Scientist: The target is a nuclease from Marinovum algicola: MNARKTILMTALTLCAGLPVAAAETLRGEIWAYVHPDDGYAEALDSVRVADQRVRLANIDNVQMSDRDARRALRAIDNSIGGKPAVCRITHIDGKGRLNGTCKIGQWDVGDILVKAGYAFHR

The starting binder is a nanobody, numbered sequentially along its chain: QVKLEESGGGLVQAGGSLRLSCAASGRTFRLLTFGWFRQTPGKERELVAAIRPDDGIAHYADSVKGRFTISRDNAKSTVYLQMNSLKPEDTAVYYCAAFLLSKLTEYWGPGTQVTVSS

A model of the two together, with the target as the first chain:
Amino acid sequence: MNARKTILMTALTLCAGLPVAAAETLRGEIWAYVHPDDGYAEALDSVRVADQRVRLANIDNVQMSDRDARRALRAIDNSIGGKPAVCRITHIDGKGRLNGTCKIGQWDVGDILVKAGYAFHR
Amino acid sequence: QVKLEESGGGLVQAGGSLRLSCAASGRTFRLLTFGWFRQTPGKERELVAAIRPDDGIAHYADSVKGRFTISRDNAKSTVYLQMNSLKPEDTAVYYCAAFLLSKLTEYWGPGTQVTVSS
């Protein structure tokens, strides 16, 4: 066996061959994302659908305290929580988080958060 | 059942100031997020500033931070946009918008022209 051939195949496969196979659709009830290990302000860019965190790729959150962010997440849950949503996953980021966009009917969830004053469009 | 009507637009010199007002009707004023959007011909509307109902916390697009201030007066059912240090690139139609998160319902005013001359 030639170790040089094995290294070349591995390097070419890793560098060139990552498929765009992570594009998938999640369907389920949407909820505010809350996790014990995350701050509330850090969670505002995300939702939970099908028991998965989805970071909303089309927004950046506004700066706010953790107390204000907790209030915001509760307001989001009280308003849109439990509604059926469809999320399209576009990529997985360097922290292993699913990133994508989500819809409730014809409403984009990122747009909802922007219009509600919790985010800006990226 | 919310009606929005802007006022205070007009022509102003670069470096000058304008104050836009948005009068809102209806019983839900205290529940609404208000935003000011602007649009130039051939471009999409962009959010300029928004102010939340509960805490009154405001936030701003990077292009206007430090120059524009949004505020709300619940007693007068009115939202304001104070625009200082105006630049020619601030020239646009400015729209007052309101959003009721609990019903996913948005309301728009007819818009007011702001023109900043060099």
């Amino acid at each position: 066996m030639n170790a040089r051939k094995t290294i070349l195949m591995t390097a070419l496969t890793l560098c060139a061959g990552l498929p765009v196979a992570a594009a998938e659709t999640l369907r389920g009830e949407i909820w505010a994302y809350v996790h014990p290990d995350d701050g509330y302000a850090e969670a505002l860019d995300s939702v939970r659908v099908a028991d998965q965190r989805v970071r909303l790729a089309n927004i950046d959150n506004v700066q706010m305290s953790d107390r204000d962010a907790r209030r915001a997440l509760r307001a989001i849950d009280n308003s849109i929580g439990g509604k059926p949503a469809v999320c399209r996953i576009t990529h997985i980021d360097g922290k292993g988080r699913l990133n994508g966009t989500c819809k409730i009917g014809q409403w984009d969830v990122g747009d909802i958060l922007v219009k509600a004053g919790y985010a800006f469009h990226r | 059942q919310v009606k929005l009507e802007e006022s205070g637009g007009g022509l102003v010199q670069a470096g000058g100031s304008l104050r836009l007002s948005c009068a809102a009707s209806g019983r839900t004023f205290r529940l609404l997020t208000f935003g000011w959007f602007r649009q130039t011909p051939g471009k999409e509307r962009e959010l300029v500033a928004a102010i939340r109902p509960d805490d009154g916390i405001a936030h701003y697009a990077d292009s206007v931070k430090g120059r524009f201030t949004i505020s709300r007066d619940n007693a007068k059912s009115t939202v304001y946009l104070q625009m200082n240090s105006l630049k020619p690139e601030d020239t646009a139609v400015y729209y007052c918008a309101a959003f009721l998160l609990s019903k996913l319902t948005e309301y728009w005013g007819p818009g007011t022209q702001v023109t900043v001359s060099s």

Colleague: The structures are computational predictions, and every outcome is calculated from the modelled interface rather than measured.

Scientist: The first step pairs F99I and S102H in the binder's CDR3 loop. F99 rests against target W107, I112, K115 and A116, while S102 grazes target S79. Better binder, worse binder, or equivalent?

Colleague: A far worse binder, by prediction, so the starting design remains our baseline. No reliable bound arrangement emerges. Isoleucine may cover that patch less well than a flat ring, but the effects of the two replacements can't be separated.

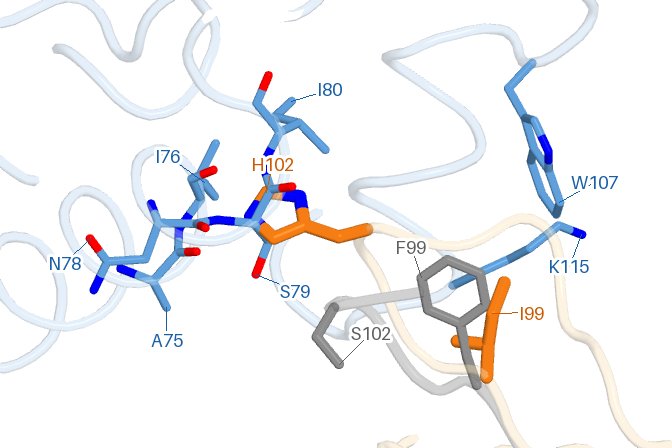
F99I and S102H overlaid on the earlier pose, with old side chains gray, new ones orange, and target residues, including S79, W107 and K115, blue. The close-ups each come from a single predicted structure, whose polar contacts are dashed; only those that persist from model to model count as bonds in the text.

Scientist: In CDR1, binder T33 touches target A116 and hydrogen-bonds to its backbone. Does T33D enhance binding?

Colleague: No, it sharply reduces predicted binding, and the nanobody has no convincing placement. Aspartate probably fits poorly because it brings a charge close to the target backbone and lacks threonine's hydroxyl and methyl groups.

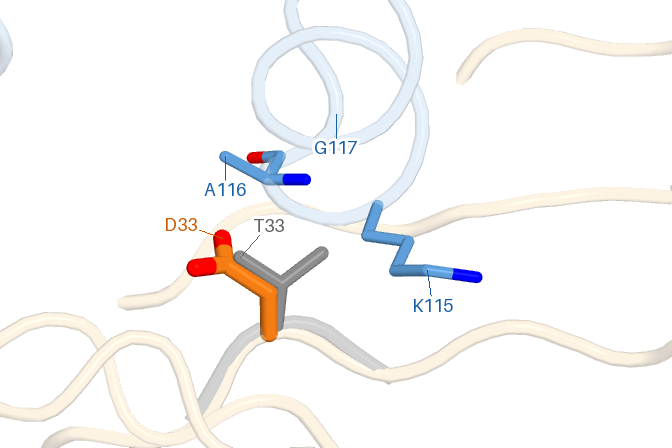
T33D overlaid on the earlier pose, beside target K115, A116 and G117.

Scientist: Binder L104, in CDR3, lies against target W107 and I112. I wonder whether L104E makes this a weaker binder.

Colleague: Yes, a much weaker one in the prediction, with no dependable complex to inspect. Those target side chains are hydrophobic, so a carboxylate there would likely give up water without gaining a compensating partner.

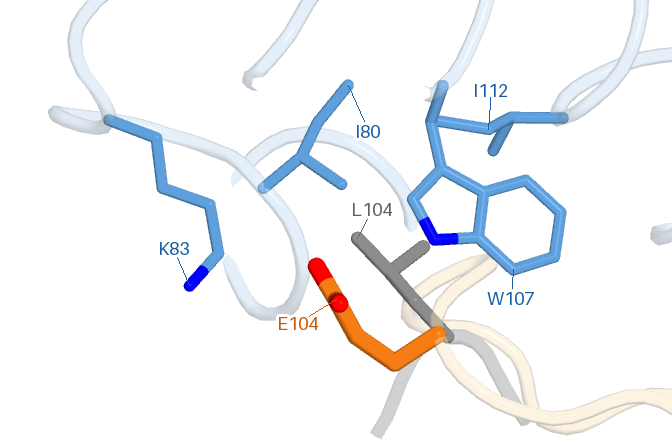
L104E overlaid on the earlier pose, with target I80, K83, W107 and I112.

Scientist: In CDR2, binder I57 contacts target D68. Would you keep I57H or drop it?

Colleague: Either way; computed binding hardly shifts, and the baseline retains isoleucine. The histidine only brushes target Q63. Elsewhere, binder L101 picks up target A75, and binder L104 picks up target I80, without a net benefit. Position 57 seems to be a tolerant spot at the edge of the interface.

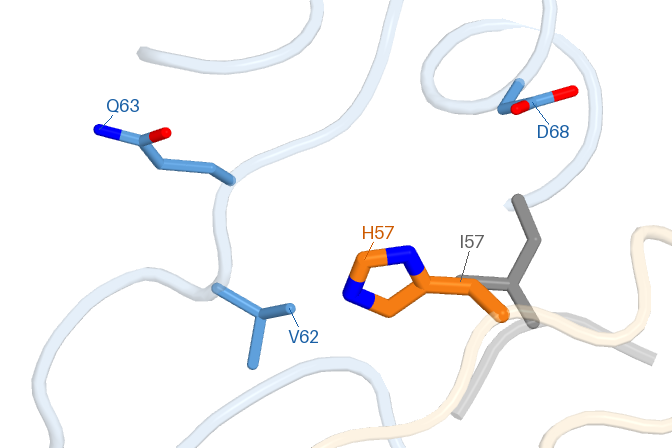
I57H with target V62, Q63 and D68.

Scientist: Binder F99 has its ring against target W107, I112, K115 and A116. I'm worried F99Y might wreck binding. Should I be?

Colleague: Binding is predicted to worsen, though it doesn't collapse. Tyrosine still meets target I112, K115 and A116, but both it and binder E106 lose their packing against target W107. Accommodating the added hydroxyl may shift the loop relative to that tryptophan.

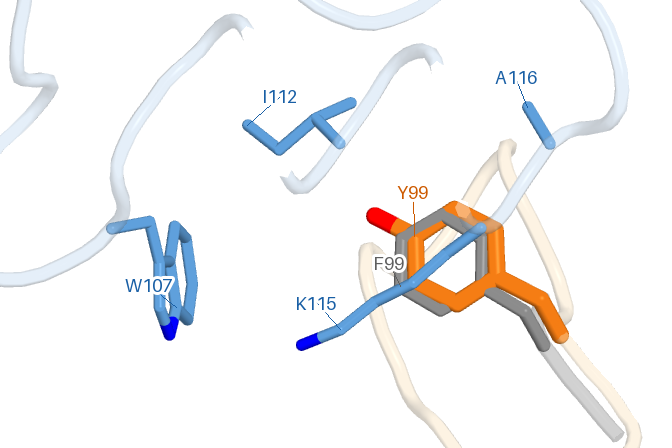
F99Y with target W107, I112, K115 and A116.

Scientist: F99S puts serine in place of that same ring, on the same target patch. Does it bind less or more avidly than the baseline?

Colleague: Far less avidly, according to the prediction, and its position on the target is uncertain. A small polar side chain presumably leaves bare the nonpolar surface that phenylalanine covers.

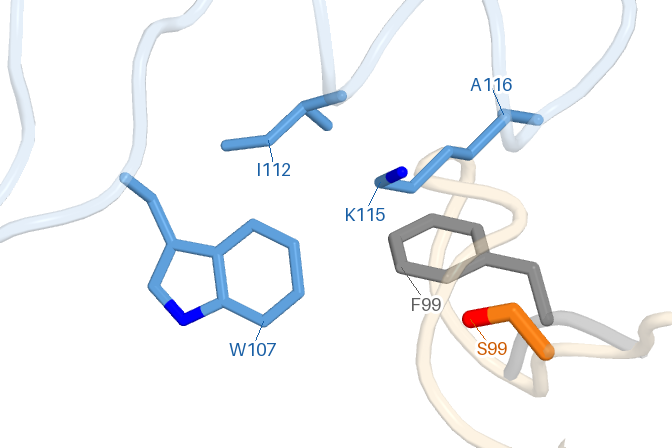
F99S overlaid on the earlier pose, with target W107, I112, K115 and A116.

Scientist: Binder T105, in CDR3, makes no consistent contact with the target. Evaluate T105K: better, worse, or equivalent?

Colleague: A better binder, as modelled, so T105K joins the baseline. The lysine has no regular partner on the target either, and the contacts don't explain the gain.

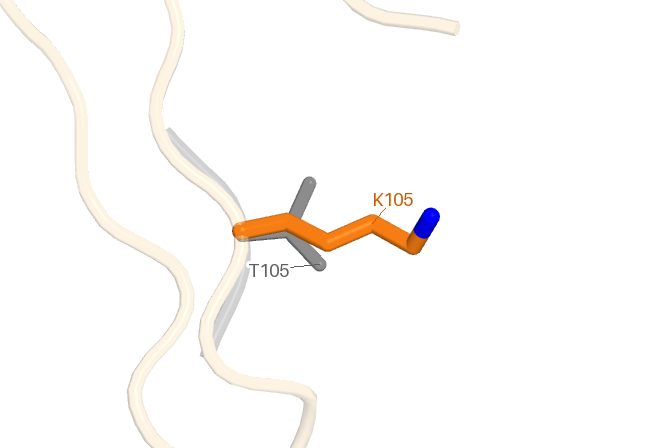
T105K, with no target residue near enough to draw.

Scientist: Binder R52, in CDR2, lies along target G117 and Y118 and hydrogen-bonds to the G117 backbone. Does R52A enhance binding?

Colleague: No, predicted binding falls steeply, and no trustworthy complex forms. Alanine removes both the hydrogen-bonding group and most of the side chain's packing surface. Either loss could matter, and this step alone can't distinguish them.

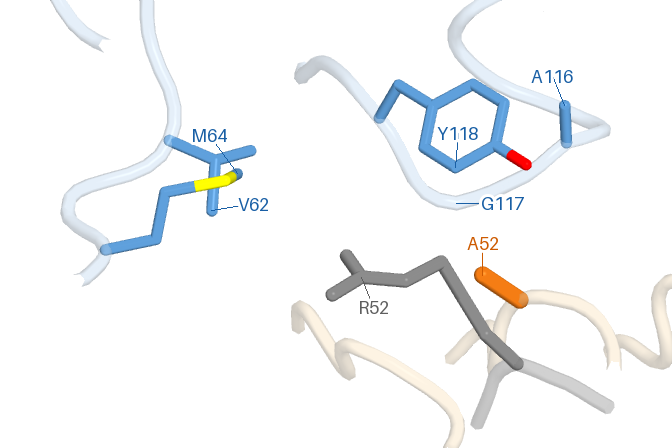
R52A with target V62, M64, A116, G117 and Y118.

Scientist: Back to binder T33, with its packing and backbone hydrogen bond at target A116. Can you tell me whether T33A makes the binder weaker?

Colleague: Yes, it is predicted to be far weaker. Alanine still touches target A116 but loses the hydrogen bond, and binder R52 loses its own bond to target G117. Taken with T33D, this suggests that threonine's hydroxyl helps align the binder on this stretch of backbone.

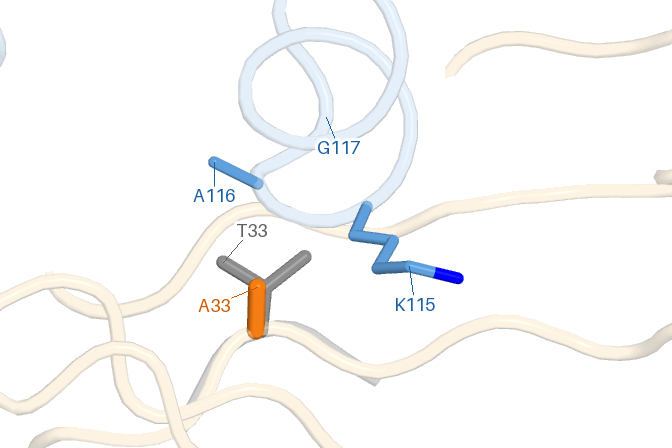
T33A with target K115, A116 and G117.

Scientist: F99W enlarges the binder ring that sits against target W107, I112, K115 and A116. Keep it or drop it?

Colleague: Drop it; modelled binding suffers badly, leaving no credible placement. The indole may be too bulky. With serine and tyrosine also falling short, the site appears to favor a nonpolar ring of just phenylalanine's size.

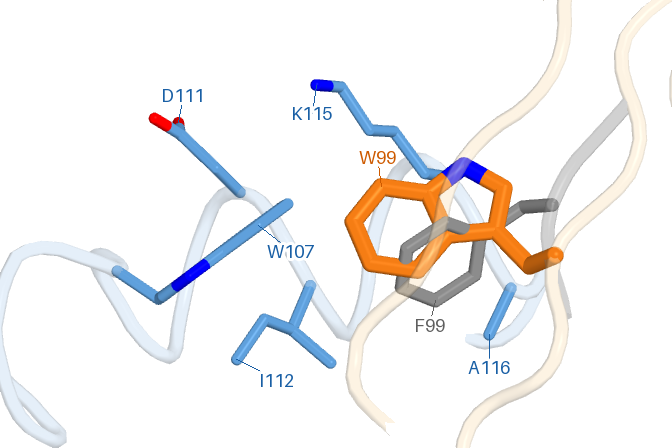
F99W with target W107, D111, I112, K115 and A116.

Scientist: This step combines L32Y in CDR1 with K103E in CDR3. Neither original binder residue touches the target consistently. Should I worry about the pair harming binding?

Colleague: No, it is expected to enhance binding, and both replacements enter the baseline. Neither new residue settles against the target, so direct contacts offer no explanation. Loop shape or overall charge might contribute, but neither replacement can take the credit alone.

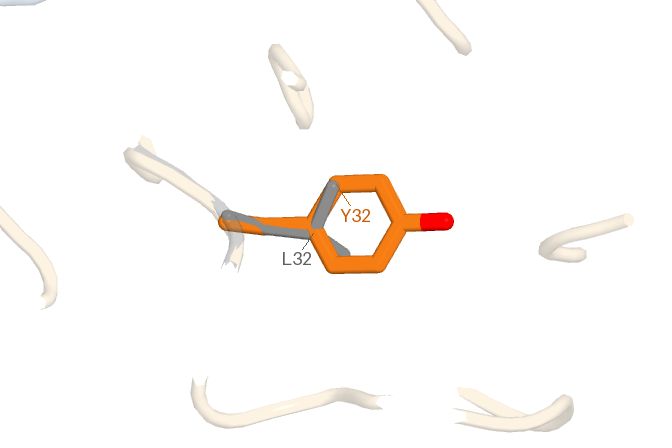
L32Y, with no target residue close enough to show.

Scientist: Now D55R with L104Y. Binder D55, in CDR2, sits near the like charge of target D68, and binder L104 currently nestles against target I80, W107 and I112. Does the variant bind less or more avidly than the baseline?

Colleague: Much less avidly, the prediction says, with no clear bound geometry. Arginine could in principle relieve the repulsion, while tyrosine may crowd the leucine's hydrophobic site. Since they come together, either could be responsible.

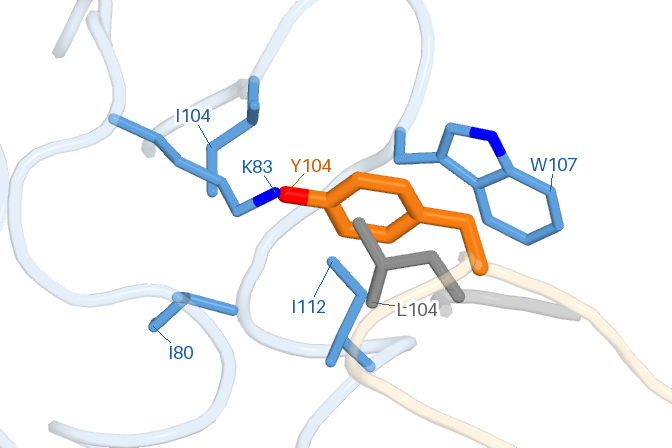
Binder L104Y with target I80, K83, I104, W107 and I112.

Scientist: Binder R52 still contacts target G117 and Y118, with its hydrogen bond to the G117 backbone. Is R52L better, worse, or equivalent?

Colleague: Better in predicted binding, and it becomes part of the baseline. Leucine gives up that hydrogen bond but preserves the packing. Binder H59 now bonds to the target G117 backbone, while binder L101 reaches target A75 and makes a hydrogen bond from its own backbone to target S79. Set beside R52A, this suggests that position 52 needs well-fitting bulk more than charge.

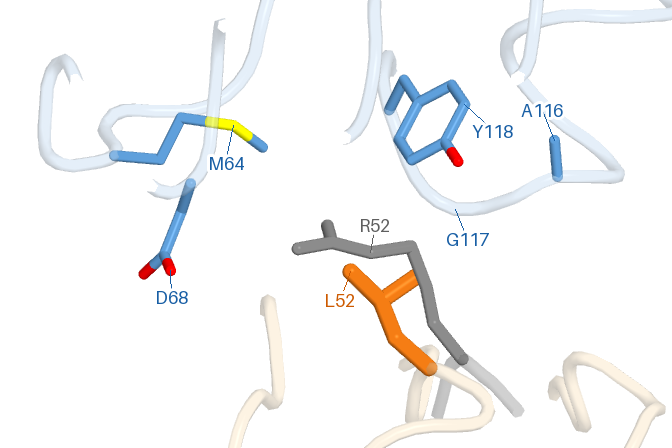
R52L with target M64, D68, A116, G117 and Y118.

Scientist: The binder's new L52 sits against target G117 and Y118. Does L52F enhance binding?

Colleague: No, it greatly reduces computed binding, and the complex can't be placed with confidence. Arginine is long but flexible and leucine is compact, whereas a broad, rigid ring may not fit so close to the target backbone.

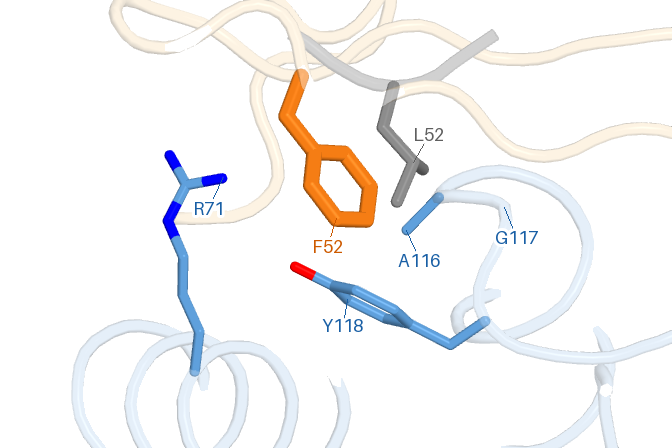
L52F with target R71, A116, G117 and Y118.

Scientist: Binder S102, in CDR3, makes only glancing contact with target S79. I wonder if S102G weakens binding.

Colleague: Yes, the prediction is a weaker binder. Glycine still skims target S79, but neighboring binder L101 loses contact with target Y118. The extra backbone freedom may make the loop less able to hold that leucine in place.

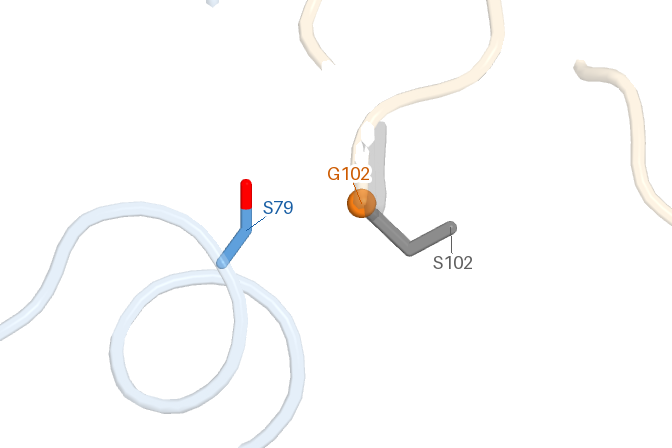
S102G beside target S79.

Scientist: Binder H59, in CDR2, leans on target V62 and F120 and hydrogen-bonds to the target G117 backbone. Would you keep or drop H59S?

Colleague: Either way; predicted binding is about the same, so histidine stays. Serine retains the contacts with target V62 and F120 without the hydrogen bond, which suggests that this bond adds little.

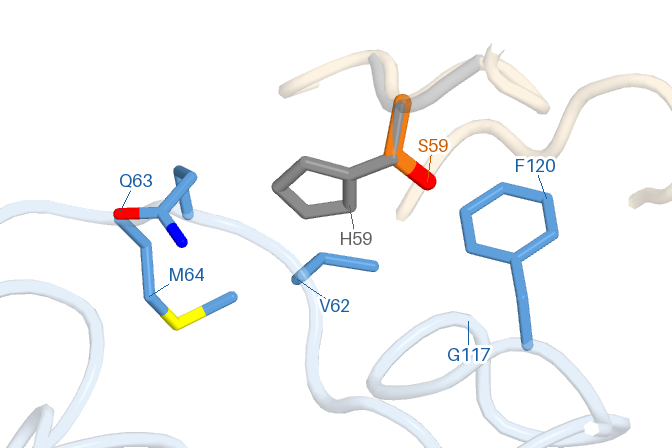
H59S with target V62, Q63, M64, G117 and F120.

Scientist: Take I57L together with S102A. In the baseline, binder I57 just grazes target D68, as binder S102 does target S79. Should I worry about losing binding?

Colleague: No, the pair seems to leave modelled binding alone, and the baseline stands. Leucine meets target D68 more fully, alanine still brushes target S79, and binder H59 gains contact with target M64. Alanine may restrain the loop better than glycine, though the two replacements could also offset each other.

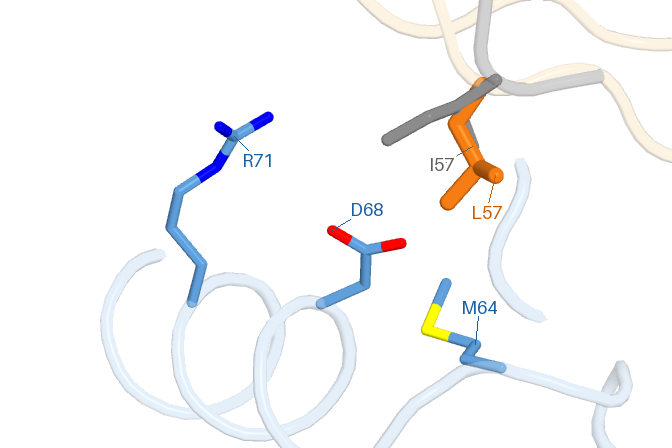
I57L with target M64, D68 and R71.

Scientist: Which design comes out best overall?

Colleague: The one carrying L32Y, R52L, K103E and T105K. It has a confidently modelled interface and is predicted to bind far better than the start: QVKLEESGGGLVQAGGSLRLSCAASGRTFRLYTFGWFRQTPGKERELVAAILPDDGIAHYADSVKGRFTISRDNAKSTVYLQMNSLKPEDTAVYYCAAFLLSELKEYWGPGTQVTVSS

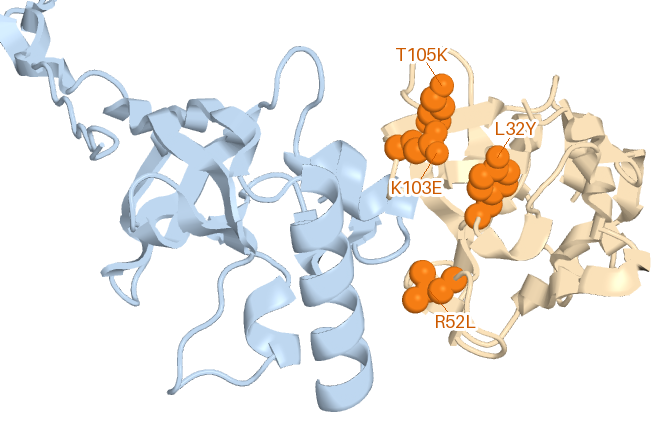
The whole final complex, with the target pale blue, the binder pale orange, and side chains that differ from the start as orange spheres.

Scientist: What does this target want from a binder?

Colleague: The predictions favor closely fitted nonpolar side chains. Binder F99 and L104 cover the target patch around W107 and I112, and binder L52 fits against target G117 and Y118. They also favor threonine at binder position 33, apparently for its hydrogen bond to the target A116 backbone.

Other contacts are present but untested by replacement. Binder L101 spans target A75, S79, A116 and Y118, and the binder's framework residues L47 and A61 meet target F120. Salt bridges join binder D54 to target R71 and binder E106 to target K115.

On the binder, the predictions argue against shrinking, enlarging or adding a hydroxyl to F99, and against aspartate or alanine at 33, alanine or phenylalanine at 52, glycine at 102 and glutamate at 104. Positions 57 and 59 look more forgiving. K105 and the Y32 and E103 pair are favored without any lasting target contact, so loop positions beside the interface deserve attention too.